Client: Which surface of the target does this minibinder cover? The target is a cyclic nucleotide-binding domain-containing protein from Oscillatoriales, and these are the two chains.
Target: MNKALFILSQLNTDDVEWMIEKGRLVTIPANTTLIREGEKINALYLVVRGSLSVFIEPMGHREEIAWIWRGEIVGEISFIDDRPTLASVRAVEDTIVLAISRVELMSKIQKDLGFASRFYRGISMILTHRMRDTVQRLGYHQELETIEAEDVDDDINPAMLENLELAVAKLNWLMESVMN
Starting binder, 74 residues: GPSLREAFRKIAGSAKTVRSLQRAVEESDLSDDEKDIAFFFIDYASQRVNGKGNFKEVLTRALRYLKKFERYRQ

Consultant: The binder lies across three neighboring patches of the target. Its helix 2 faces a strand region with Trp67, Trp69, Arg70 and the acidic Glu64. Its helix 3 runs past the target's Met1 and Val168 towards Asp133 and Asp155. Helices 3 and 4 together cover a greasy patch of Ile156, Met160, Leu161 and Leu164. So the target offers tryptophans, a greasy groove and a good deal of negative charge. Structures and outcomes here are all computed, not measured: each verdict on binding reflects how a structure prediction model rated the interface. The running best is the template, and each mutant is compared with it.

Client: Take E26L first. Glu26, on the binder's helix 2, forms a salt bridge with the target's Arg70. What does leucine do there?

Consultant: Predicted affinity falls, so the template keeps Glu26. Leu26 packs against the target's Trp67 instead. The likely reason is charge: leucine cannot pair with Arg70, and the new greasy contact does not seem to make up for that.

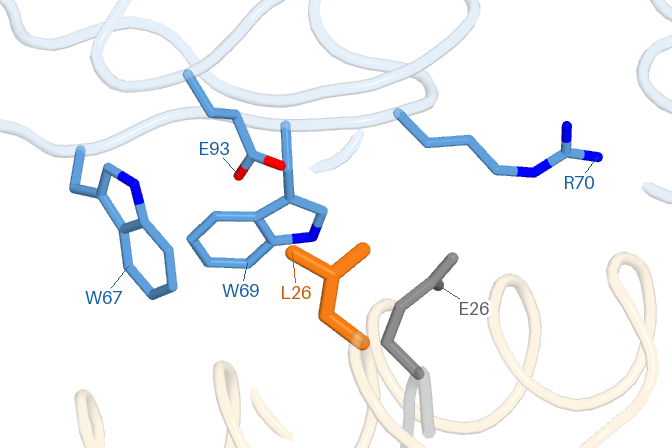
E26L on the binder, with the old side chain in gray, the new one in orange and the target's Trp67, Trp69, Arg70 and Glu93 in blue. Throughout, dashed lines are the polar contacts of just the one model drawn; the text follows the consensus of the predictions, so the two can differ.

Client: Next is Y72A. Tyr72 sits on helix 4, near the end of the binder, and packs against the target's Leu161 and Glu162. How does the mutant compare?

Consultant: This replacement is predicted to be neutral, and the template stays unchanged. Ala72 has no steady contact with the target. The tyrosine's contacts probably add little here, since removing nearly the whole side chain costs nothing visible.

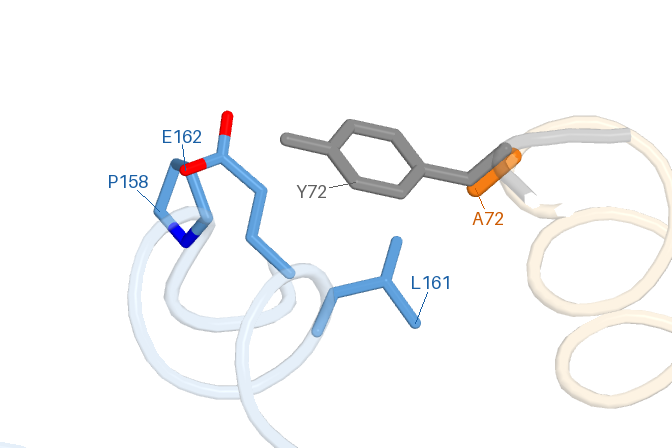
Y72A on the binder, beside the target's Pro158, Leu161 and Glu162.

Client: What about Y44K? Tyr44, on helix 3, packs against the target's His129 and Ile156, and its side chain hydrogen-bonds to the backbone of Asp155.

Consultant: The mutant scores above the template, so Lys44 is carried forward. The lysine forms salt bridges with the target's Asp133 and Asp155 while still packing on Ile156. A positive charge between two acids is a plausible source of the gain.

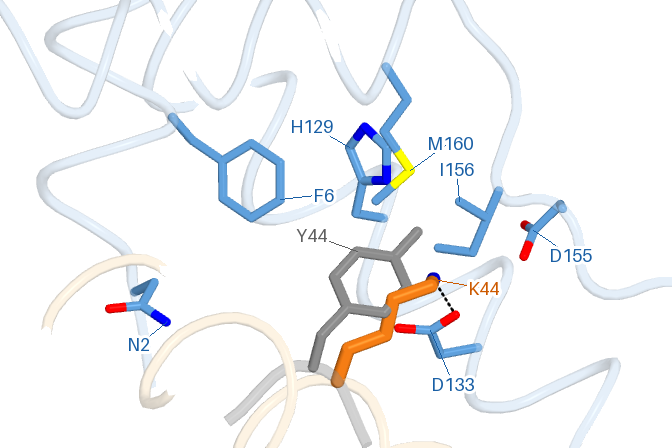
Y44K on the binder, with the target's His129, Asp133, Asp155 and Ile156 among the residues drawn.

Client: Position 72 comes up again with Y72P. In the Lys44 template, Tyr72 touches the target's Pro158, Leu161 and Glu162. Is proline like alanine here?

Consultant: No, this one is less likely to bind, by the model, and Tyr72 stays. Pro72 has no steady contact with the target, but neither did Ala72, which was neutral in the earlier template. Lost contacts alone therefore explain little. Proline fits poorly within a helix, so a disturbed helix 4 is the likelier cause.

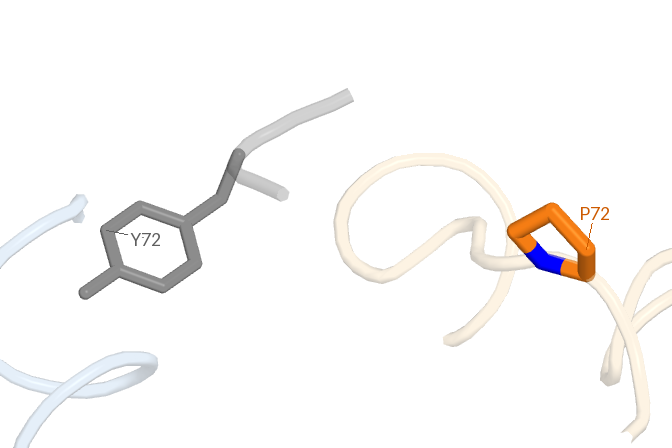
Y72P, with the old binder laid onto the new pose and no target residue close enough to be drawn.

Client: Then F69V, also on helix 4. Phe69 packs against the target's Glu165. What does the smaller side chain do?

Consultant: It is predicted to be beneficial, and Val69 joins the template. Valine packs on the target's Leu161 rather than on Glu165. A greasy side chain probably does better against a greasy neighbor than against an acid, though contacts also shift elsewhere: the binder's Arg61, for one, gains a salt bridge with the target's Asp153.

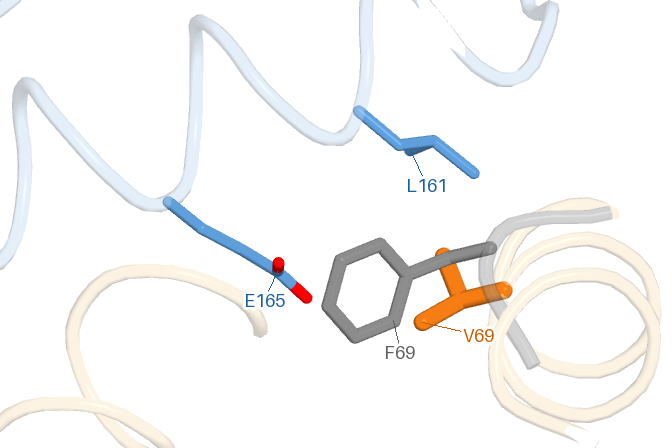
F69V on the binder, beside the target's Leu161 and Glu165.

Client: D33S is on helix 3. Asp33 packs against the target's Val168 and hydrogen-bonds to Asn172. Does serine hold its own?

Consultant: By the model, it makes no real difference, so Asp33 remains. Ser33 only comes near Val168 and Asn172. The hydrogen bond it gives up seems to carry little weight in the prediction.

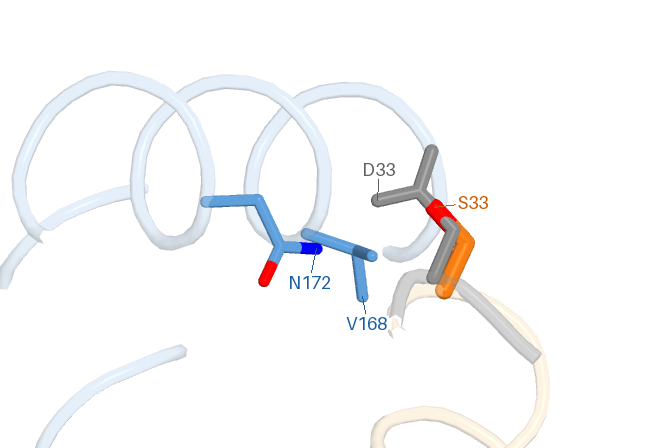
D33S on the binder, beside the target's Val168 and Asn172.

Client: Now three replacements together: D36L/Q47E/N50G. On helix 3, Asp36 has a salt bridge with the target's Arg70, packs on Val168 and hydrogen-bonds to Asn172. Gln47 lies loosely near Met1, His129, Asp133 and Arg137, and Asn50, in the loop that follows, is close to Arg137. What comes of the set?

Consultant: Predicted affinity rises, and all three enter the template. Leu36 now packs on the target's Val168 and Leu171, while the binder's Asp32 picks up a salt bridge with Arg70. The side chain of Glu47 hydrogen-bonds to the backbone of Met1, despite lying close to the like-charged Asp133. Gly50 still only nears Arg137. Leucine suits its greasy neighbors, but the trial cannot say which replacement earns the gain.

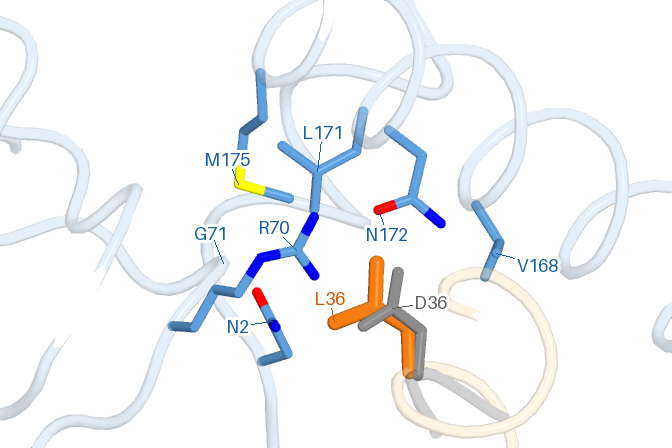
D36L on the binder, with the target's Arg70, Val168, Leu171 and Asn172 among the residues drawn.

Client: D43L is a single replacement on helix 3, where Asp43 packs against the target's Met1. Would a greasy residue suit that spot?

Consultant: It is predicted to be strongly deleterious, and Asp43 stays. The binder settles in a different pose, with Leu43 loosely near the target's Ser124, Leu127, Thr128 and Met131. The position may need a polar, charged side chain, but the contacts do not show why the whole pose moves.

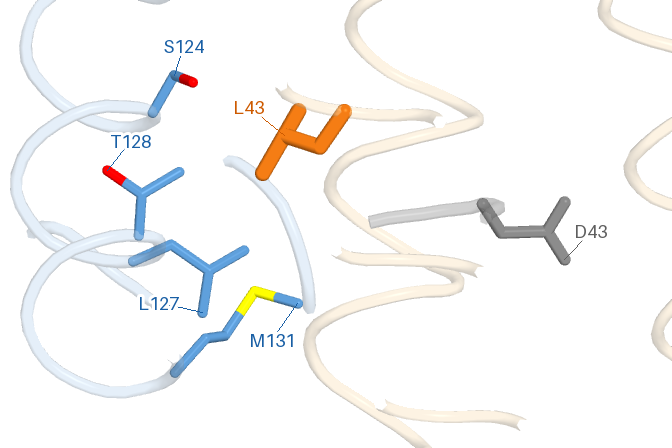
D43L, with the old binder laid onto the new pose, near the target's Ser124, Leu127, Thr128 and Met131.

Client: The next mutant combines Q22K/F40Y/R61Y/R64L. Gln22, on helix 2, packs on and hydrogen-bonds to the target's Trp69. Phe40, on helix 3, packs on Leu5, Met160 and Leu164. On helix 4, Arg61 lies near Val152 and Arg64 packs on Glu150. How does it fare?

Consultant: It scores above the template, and all four are carried forward. Lys22 still packs on Trp69 without the hydrogen bond, and Tyr40 keeps Met160 and Leu164 but not Leu5. Tyr61 packs on the target's Ile147 and Val152, and Leu64 on Ala149 and Val152. Swapping two arginines for less polar side chains beside greasy residues may help, but the four are not separated.

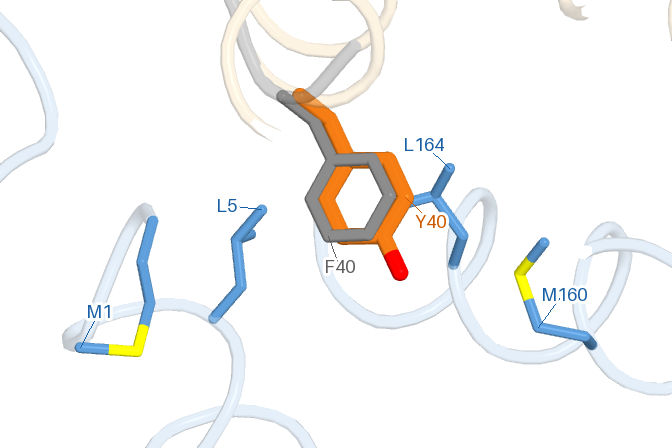
F40Y on the binder, beside the target's Met1, Leu5, Met160 and Leu164.

Client: R23K is on helix 2. Arg23 packs on the target's Trp69 and forms a salt bridge with Glu93. Is lysine an even trade?

Consultant: Roughly even: the model puts the mutant level with the template, which keeps Arg23. Lys23 still packs on Trp69 but loses the salt bridge. Both residues are positive and keep the tryptophan contact, which may be why little changes.

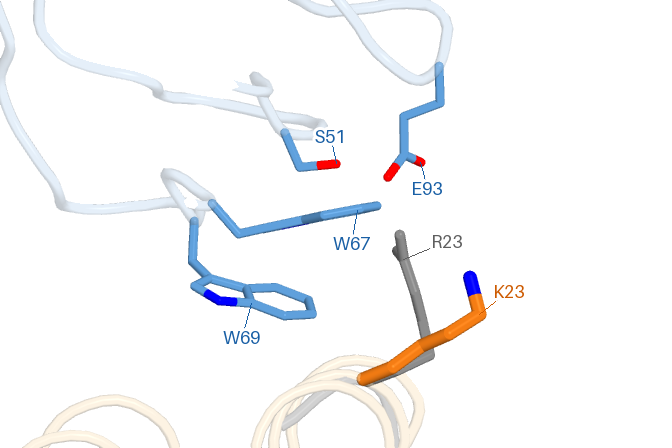
R23K on the binder, beside the target's Ser51, Trp67, Trp69 and Glu93.

Client: Then L36E/D43A/K44M, all on helix 3. Leu36 packs on the target's Val168 and Leu171, Asp43 packs on Met1 with the like-charged Glu72 close by, and Lys44 packs on Asp155. What happens?

Consultant: Predicted affinity falls sharply, and none of the three is kept. Glu36 gains a salt bridge with the target's Arg70 and holds its greasy contacts, Ala43 still touches Met1, and Met44 packs on His129. Losing the charges of Asp43 and Lys44 is a plausible cause, but the blame cannot be divided.

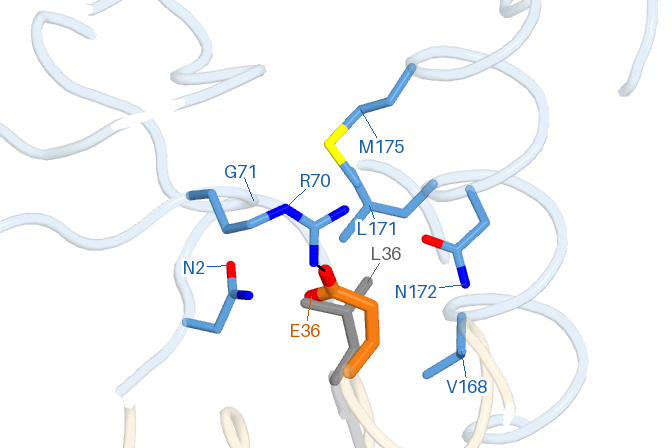
L36E on the binder, with the target's Arg70, Val168 and Leu171 among the residues drawn.

Client: Y61W swaps one aromatic for another on helix 4. Tyr61 packs on the target's Ile147 and Val152. Does the larger ring matter?

Consultant: Not noticeably; the replacement is predicted to be neutral, and Tyr61 stays. Trp61 adds Leu144 to the same two contacts, while the binder's Arg48 loses its salt bridge with Asp155. Either aromatic seems able to cover this greasy spot.

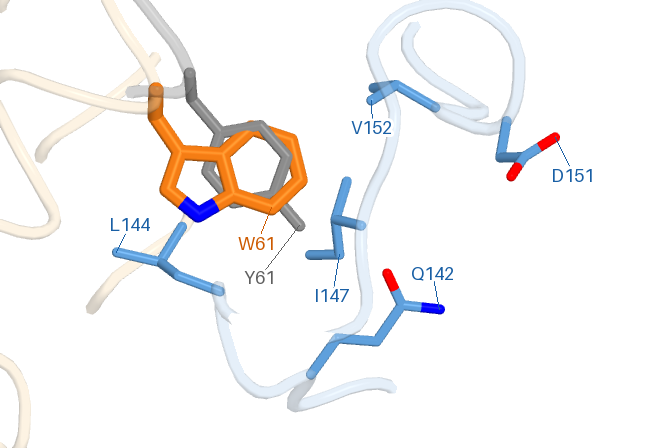
Y61W on the binder, with the target's Leu144, Ile147 and Val152 among the residues drawn.

Client: R19Y is on helix 2. Arg19 has a salt bridge with the target's Glu64 and packs on Trp67 and Trp69. What if the charge goes?

Consultant: The model sees little change, and the template keeps Arg19. Tyr19 gives up the salt bridge but still packs on both tryptophans. Aromatic contact probably offsets the lost charge pair.

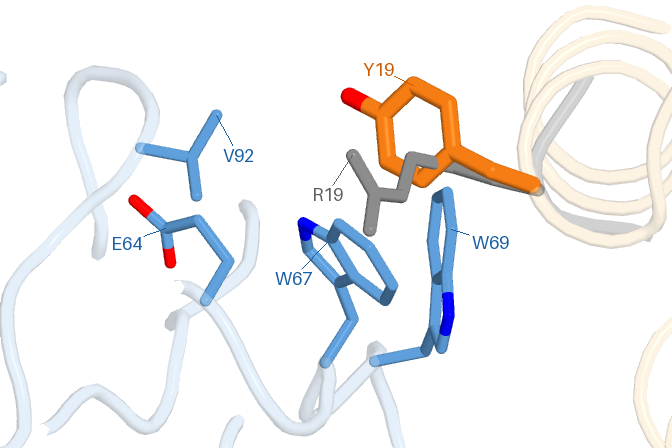
R19Y on the binder, beside the target's Glu64, Trp67, Trp69 and Val92.

Client: And S46T? Ser46, on helix 3, only comes near the target's Arg137.

Consultant: That mutant is about as likely to bind as the template, by the model, and Ser46 stays. Thr46 makes no steady contact. A small polar residue gives way to another at the edge of the interface, so little change is unsurprising.

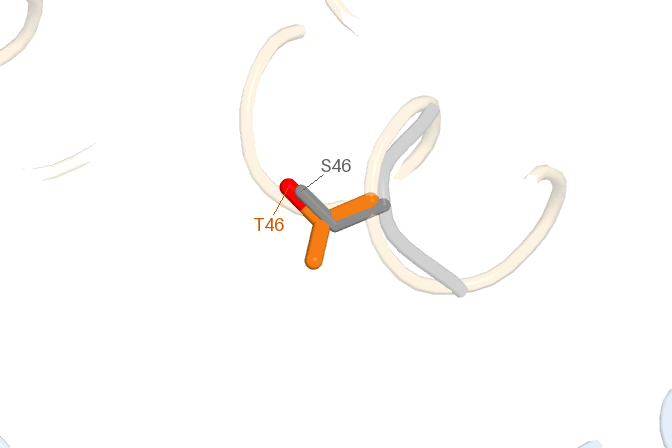
S46T on the binder, with no target residue close enough to be drawn.

Client: Now D43I/V49W/Y65N/K68R. On helix 3, Asp43 packs on the target's Met1 near Glu72, and Val49 lies near His141. On helix 4, Tyr65 packs on Val152, Asp155 and Ile156 and hydrogen-bonds to Asp155, while Lys68 packs on Val152 and Ile156 and forms a salt bridge with Asp153. What is the verdict?

Consultant: The set scores far below the template, and all four are dropped. Ile43 still packs on Met1, Trp49 finds no steady contact, Asn65 is only loosely near Asp153 and Ile156, and Arg68 keeps Ile156 but not the salt bridge. Lost polar and charged contacts probably contribute, in shares that cannot be told apart.

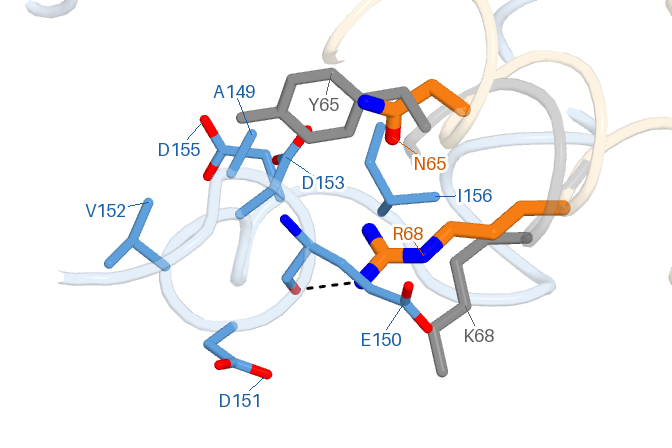
Y65N and K68R on the binder, with the target's Val152, Asp153, Asp155 and Ile156 among the residues drawn.

Client: Which design comes out best overall?

Consultant: The template that took in Q22K/F40Y/R61Y/R64L, on top of Y44K, F69V and D36L/Q47E/N50G. Its predicted affinity is far above that of the starting binder.
Best design: GPSLREAFRKIAGSAKTVRSLKRAVEESDLSDDEKLIAFYFIDKASERVGGKGNFKEVLTYALLYLKKVERYRQ

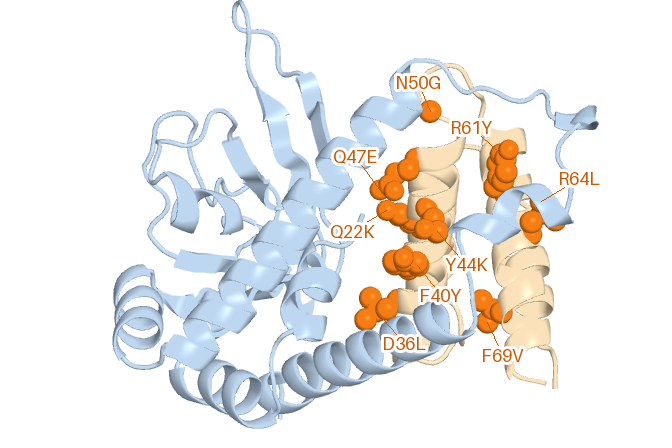
The whole final complex, with the target in pale blue, the binder in pale orange and the side chains that differ from the start as orange spheres.

Client: What does this target want from a binder?

Consultant: The predictions favor matching each patch in kind. Opposite the target's Arg70, keep an acid at position 26. Near Asp133 and Asp155, put a lysine at 44, the clearest single gain from charge. Keep Asp43: leucine alone is strongly unfavorable there, and alanine and isoleucine appear only in sets that fail badly, though the contacts leave the reason open. Against Leu161, valine at 69 beats phenylalanine. Leucine at 36 and 64 and an aromatic at 61 suit their greasy neighbors, but they arrive in groups, so their separate worth is unproven; at 61, tyrosine and tryptophan score alike. Tyr65 and Lys68 look worth keeping, with the same caution.

Other positions are forgiving. Arg19 can become tyrosine and Arg23 lysine while still packing on the tryptophans, and Asp33 and Ser46 tolerate small polar residues. Position 72 accepts alanine, at least in the starting binder, but not proline. What to avoid, then, is a greasy residue at 43, the loss of the acid at 26, and proline within helix 4.